The target is an intracellular sulfur oxidation protein of the DsrE/DsrF family, from Gammaproteobacteria.

Target sequence: MAITQLLIHAPTVDALKRAQNNARNLLKLEPDAQIEIVINGPATALAVTLSDEDILSRLVICRNSLQAQTLSAQDQVKQVDAAVQYLAHQQAKGWSYIRA

Starting nanobody, numbered sequentially rather than by an antibody scheme: QVQLVETGGGLVQPGGSLRLSCTASGFEFKYSWLYWVRQAPGKGLEWLSEIGFLGNVKSYADSVKGRFTISRDNAKNTLYLQMNSLQPDDTAVYFCAKGNPGGYGYSLALSYWGQGTQVTVSS

All structures and binding outcomes described here are computed, not measured.

Trial 1, p.Tyr31Lys + p.Val57Asn + p.Ser107Leu, ranks worse than the starting design, which remains the baseline. Originally, Tyr31 rests against target Gln76 and Val57 against target Glu36, while Ser107 is peripheral. The variant cannot be placed reliably, so the cause is unclear.

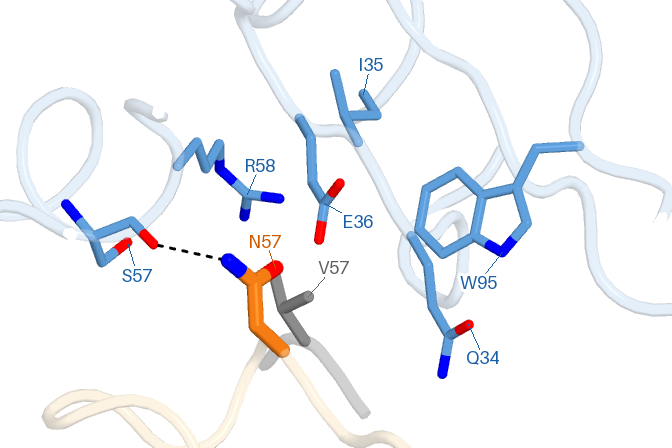
The site of p.Val57Asn, with the old side chain gray, the new one orange, and target residues including Gln34 and Glu36 blue. Throughout, dashed lines are the polar contacts of just the one model drawn; the text follows the consensus of the predictions, so the two can differ.

In trial 2, p.Leu54Asn + p.Lys58Val + p.Gly105Asn + p.Tyr106Val weakens predicted binding. In the baseline, Leu54 lies against target Ser57, Lys58 and Gly105 form backbone hydrogen bonds to target Gln34 and Asp81 respectively, and Tyr106 engages target Lys78 and Val80. Losing the leucine and tyrosine may cost packing, but no dependable structure confirms this.

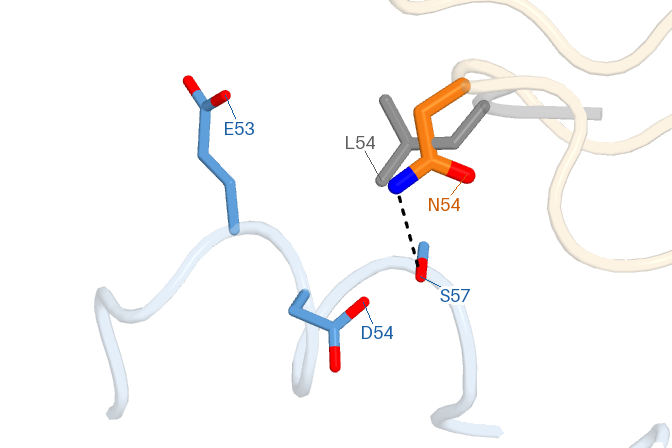
The site of p.Leu54Asn, with target Glu53, Asp54 and Ser57.

Trial 3, p.Ser59Val + p.Tyr104Arg + p.Gly105Asp + p.Ser107Arg, ranks about level and is not kept. The three newly charged CDR3 residues find no steady partners, giving up Tyr104's packing against target His89 and Gly105's bond to target Asp81. Val59 only skims the surface, but a new hydrogen bond from binder Lys65 to target Gln5 may compensate.

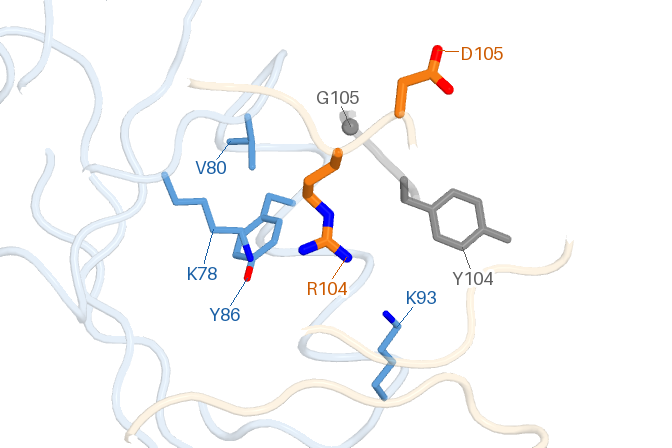
Mutations p.Tyr104Arg + p.Gly105Asp with target Lys78, Val80 and Tyr86, the old binder overlaid on the new pose.

Trial 4, p.Gly52Asn + p.Tyr104Gly + p.Gly105Ala, leaves predicted binding essentially unchanged, and the baseline stands. Asn52 adds a hydrogen bond to the backbone of target Ser57, perhaps offsetting the contacts that positions 104 and 105 lose with target His89 and Asp81.

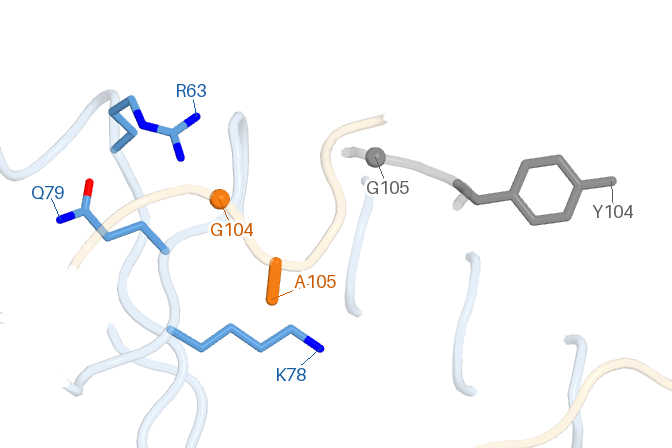
Mutations p.Tyr104Gly + p.Gly105Ala with target Arg63, Lys78 and Gln79, the old binder overlaid on the new pose.

Trial 5, p.Leu54Gln + p.Val57Leu + p.Ser59Asn + p.Gly105Ser, is predicted to destabilize the complex. A polar residue at 54 and a larger one at 57 could disturb CDR2's fit against target Ser57 and Glu36, although the new arrangement is uncertain.

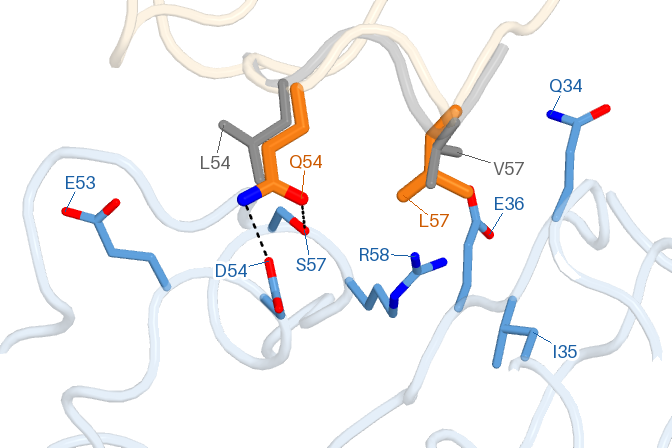
Mutations p.Val57Leu + p.Leu54Gln, with target Glu36, Glu53 and Ser57.

With p.Asn56Asp + p.Val57Ala + p.Asn100Met + p.Gly105Ser, trial 6 ranks worse and yields no trustworthy pose. Baseline Asn56 hydrogen-bonds to target Ser57, and an aspartate may be unwelcome so near target Asp54.

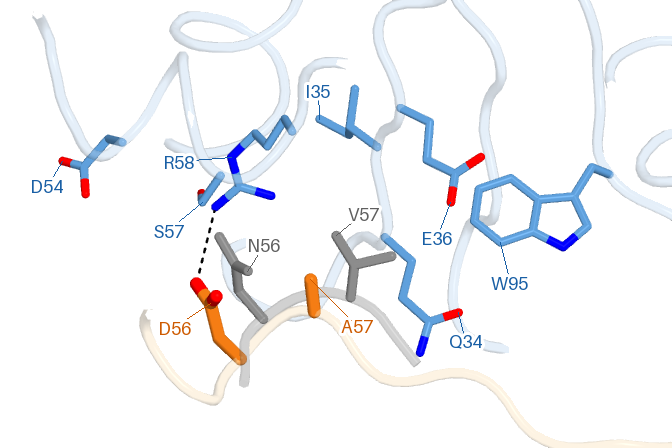
Mutations p.Asn56Asp + p.Val57Ala, with target Glu36, Asp54 and Ser57.

Trial 7, p.Tyr31Lys + p.Pro101Asn, ranks better and becomes the baseline. Lys31 only grazes target Gln76, where tyrosine packed, and Asn101 gains faint contact with target Asp75, Val77 and Gln79. These contacts explain little. Removing proline may relax CDR3, and binder Glu50 no longer sits near the like charge of target Glu36.

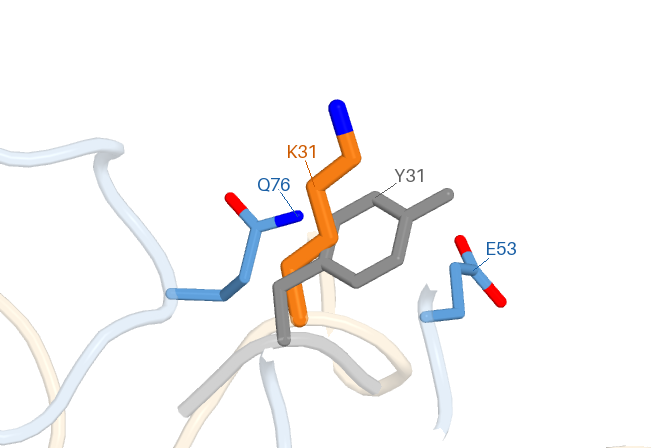
The site of p.Tyr31Lys, with target Glu53 and Gln76.

In trial 8, p.Phe53Ser + p.Tyr104Glu makes predicted binding far weaker. Phe53 covers target Leu56, Ser57 and Gln76, a patch too broad for serine, while Glu104 could bring negative charge toward target Asp81. Without a reliable pose, both explanations remain tentative.

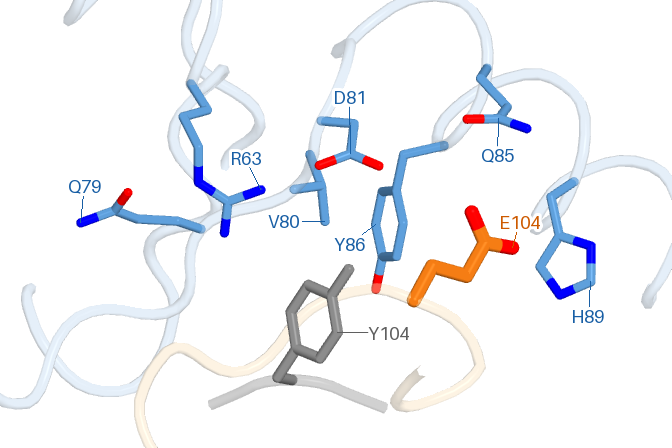
Mutation p.Tyr104Glu overlaid on the baseline pose, with target Arg63, Gln79 and Asp81.

Trial 9, p.Trp33Glu + p.Asn56Tyr + p.Gly102Arg + p.Tyr104Met, ranks far worse, with its geometry unresolved. Baseline Trp33 lies against target Lys78 and hydrogen-bonds to the backbone of target Gln76, while Asn56 bonds to target Asp54 and Ser57. Replacing these probably costs more than changing the lightly engaged positions 102 and 104.

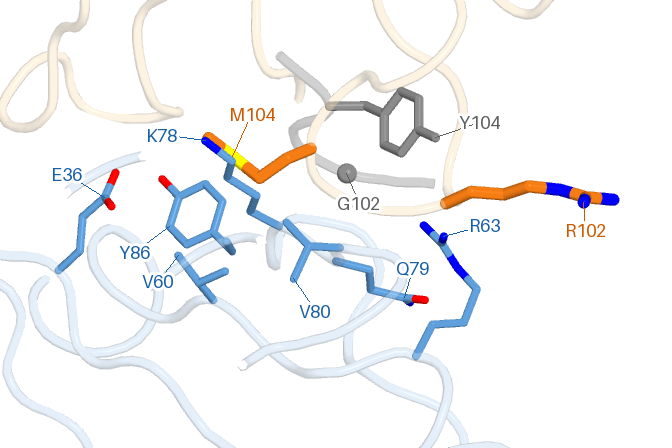
Mutations p.Gly102Arg + p.Tyr104Met overlaid on the baseline pose, with target Arg63, Lys78 and Gln79.

Trial 10, p.Trp33Gln + p.Phe53Thr + p.Lys58Leu + p.Asn101Thr, is predicted to destabilize the complex greatly. No credible pose emerges, plausibly because smaller polar side chains cannot replace the two rings covering target Leu56, Ser57, Gln76 and Lys78.

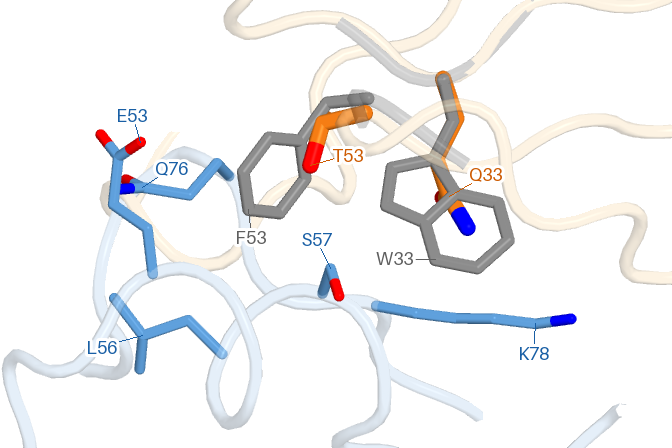
Mutations p.Trp33Gln + p.Phe53Thr overlaid on the baseline pose, with target Leu56, Gln76 and Lys78.

In trial 11, p.Lys31Phe + p.Gly102Asn + p.Gly103Arg + p.Tyr104Gly strengthens predicted binding, and all four are carried forward. Each position previously made only glancing contact. Now Phe31 packs against target Gln76, Asn102 hydrogen-bonds to the backbone of target Asp75 and Gln76, and both Asn102 and Gly104 pair backbone to backbone with target Gln79. Arg103 forms a salt bridge with target Asp81, despite lying against the like-charged target Arg63. The individual contributions cannot be separated.

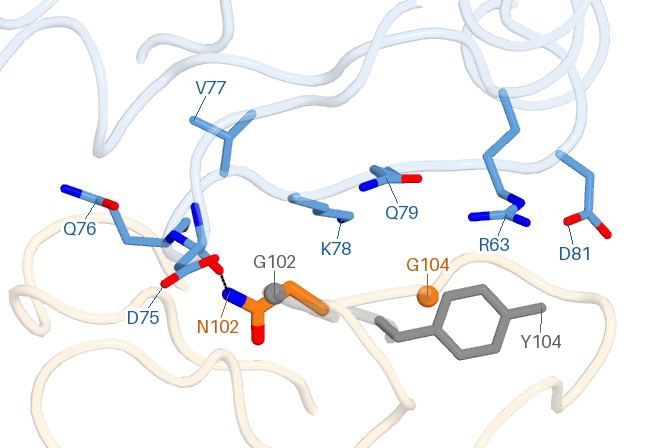
Mutations p.Gly102Asn + p.Tyr104Gly, with target Asp75, Gln76 and Gln79.

Trial 12, p.Asn56Phe + p.Lys58His + p.Asn101Tyr, ranks far worse. Baseline Asn56 and Lys58 both make backbone hydrogen bonds to target Gln34, and Asn56 also bonds to target Ser57. Phenylalanine lacks a polar group and may crowd this site, though the variant's placement is uncertain.

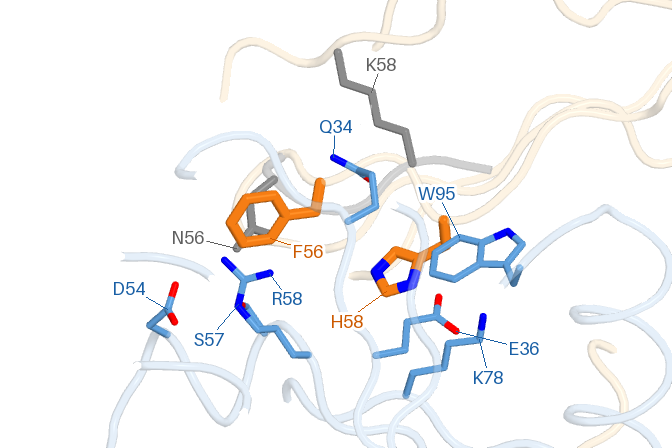
Mutations p.Asn56Phe + p.Lys58His overlaid on the baseline pose, with target Gln34, Asp54 and Ser57.

Trial 13, p.Glu28Thr + p.Ala109Asp + p.Ser111Ala, is predicted to stabilize the complex and sets the new baseline. None of the replaced residues held a steady contact, and Asp109 now approaches the like charge of target Asp81. Binder Phe31 extends its packing to target Asp75, but the contacts do not clearly explain the gain.

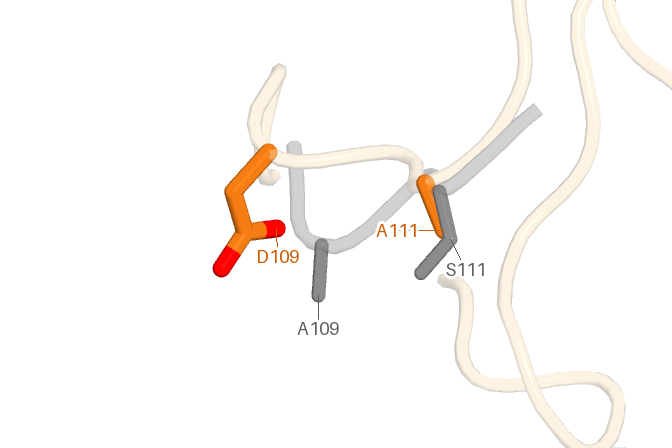
Mutations p.Ala109Asp + p.Ser111Ala, with no target residue near enough to draw.

With p.Phe31Lys + p.Gly105Ala in trial 14, predicted binding is weaker. Lys31 keeps contact with target Gln76 but loses the ring's packing against target Asp75, and Ala105 lacks even glycine's light contacts. Binder Phe53 and Leu54 also stop packing against target Glu53, suggesting a looser fit overall.

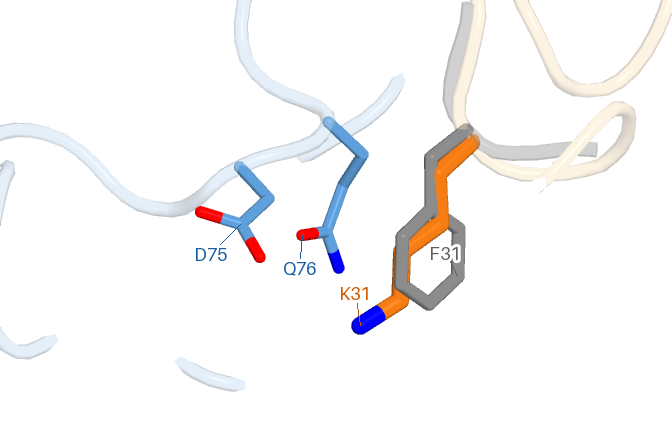
The site of p.Phe31Lys, with target Asp75 and Gln76.

Trial 15, p.Tyr35Ser + p.Leu54Tyr + p.Asn56His + p.Val57Thr, ranks far worse and cannot be positioned with confidence. Tyr35 and Val57 only brush the target in the baseline, so the likelier problem is fitting rings at 54 and 56, where leucine and asparagine engage target Glu53, Ser57 and Gln34.

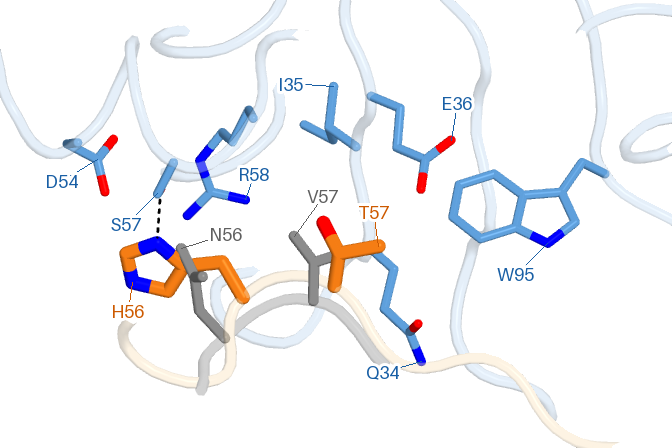
Mutations p.Asn56His + p.Val57Thr, with target Gln34, Glu36 and Ser57.

In trial 16, p.Gly52Asn + p.Asn100Glu + p.Gly105Ala + p.Ser107Leu makes predicted binding far stronger, and the variant becomes the baseline. Asn52 reaches the backbone of target Ser57 with a hydrogen bond that glycine lacked, and Ala105 turns a light touch on target Tyr86 into packing. Glu100 and Leu107 have no steady partners. Binder Tyr106 gains a hydrogen bond to target His89, while Asn56 and Gly104 lose backbone bonds. Asn52 and Ala105 brought no net gain in trial 4, so any benefit probably depends on the surrounding sequence.

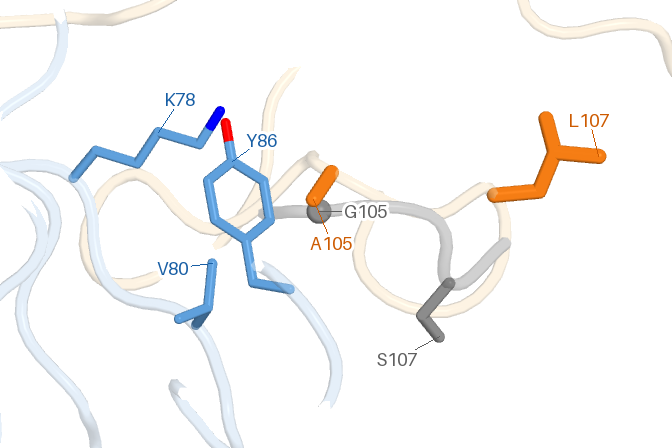
Mutations p.Gly105Ala + p.Ser107Leu, with target Lys78, Val80 and Tyr86.

Trial 17, p.Tyr35Thr + p.Leu54Trp, is predicted to destabilize the complex severely. Tryptophan may be too large for leucine's place against target Glu53 and Ser57, and Tyr35, which scarcely reaches target Lys78, may support the binder's own structure. No reliable model distinguishes these possibilities.

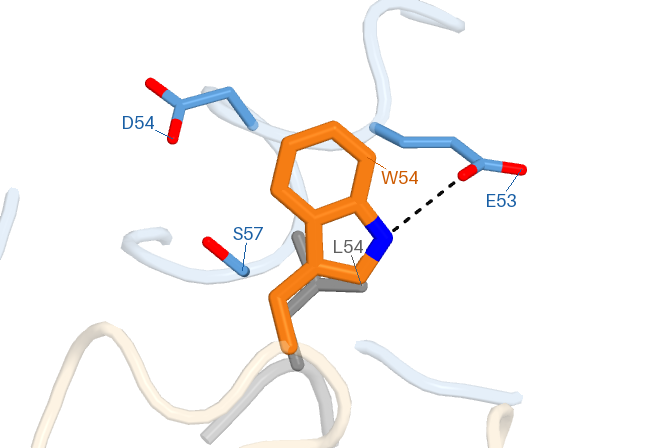
The site of p.Leu54Trp, with target Glu53, Asp54 and Ser57.

Trial 18, p.Phe31Lys + p.Val57Gly + p.Asn101Arg + p.Arg103Ser, ranks worse. Lys31 gains a salt bridge with target Asp75, but Ser103 forfeits the one with target Asp81, Gly57 loses packing against target Glu36, and Arg101 approaches the positive target Arg63. Together these costs appear to outweigh the new charge pair.

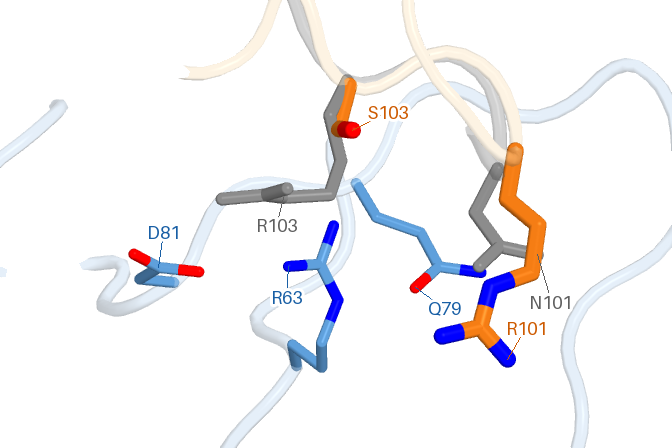
Mutations p.Arg103Ser + p.Asn101Arg, with target Arg63, Gln79 and Asp81.

With p.Phe53Trp + p.Asn101Thr in trial 19, predicted binding is far weaker. Thr101 keeps asparagine's faint contacts, while Trp53 adds packing against target Glu53 and a hydrogen bond to the backbone of target Gln76. Binder Trp33 loses its own bond to that backbone, so the tryptophans may compete, although the contacts hardly account for so large a drop.

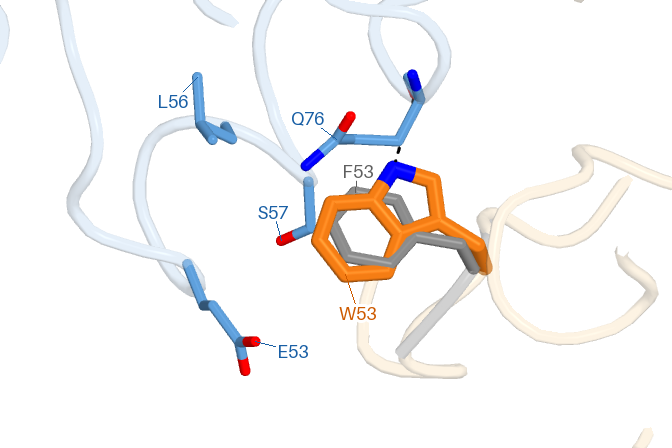
The site of p.Phe53Trp, with target Glu53, Leu56, Ser57 and Gln76.

The best design is that of trial 16, which also carries the mutations retained from trials 7, 11 and 13. It ranks far better than the start, and its interface is predicted with confidence.

Final sequence: QVQLVETGGGLVQPGGSLRLSCTASGFTFKFSWLYWVRQAPGKGLEWLSEINFLGNVKSYADSVKGRFTISRDNAKNTLYLQMNSLQPDDTAVYFCAKGENNRGAYLLDLAYWGQGTQVTVSS

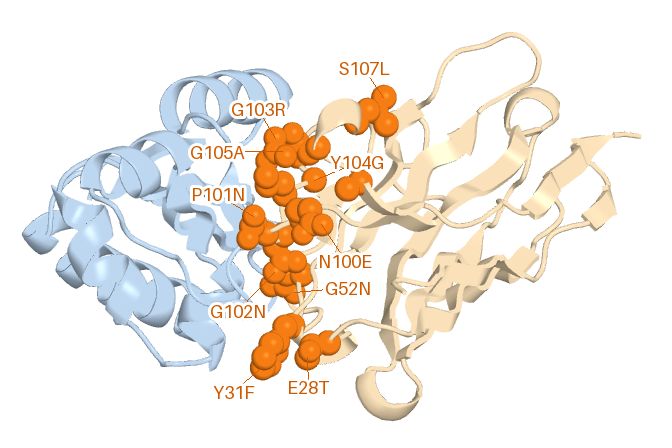
The whole final complex, with the target pale blue, the binder pale orange, and side chains that differ from the start as orange spheres.

The predictions favor a binder that sets aromatic side chains, Phe31, Trp33 and Phe53, around target Gln76, reaching target Asp75, Lys78 and Leu56 respectively. Binder Glu50 supplies a salt bridge to target Lys78. Elsewhere in CDR2 they favor modest side chains: asparagines at 52 and 56 to hydrogen-bond with target Ser57, and aliphatic Leu54 and Val57 against target Glu53 and Glu36, with a backbone bond from Lys58 to target Gln34. In CDR3, the preferred pattern is Asn102 bonding to the target backbone, Arg103 paired with target Asp81, a small Ala105 against target Tyr86, and Tyr106 against target Gln85 and His89.

The predictions disfavor designs with small polar or acidic replacements for Trp33 or Phe53, tryptophan at 53, rings at 54 or 56, or lysine in place of Phe31. Because the mutations all come in groups, these preferences are inferences, best supported where several trials agree, as they do for keeping Phe53, Leu54 and Asn56.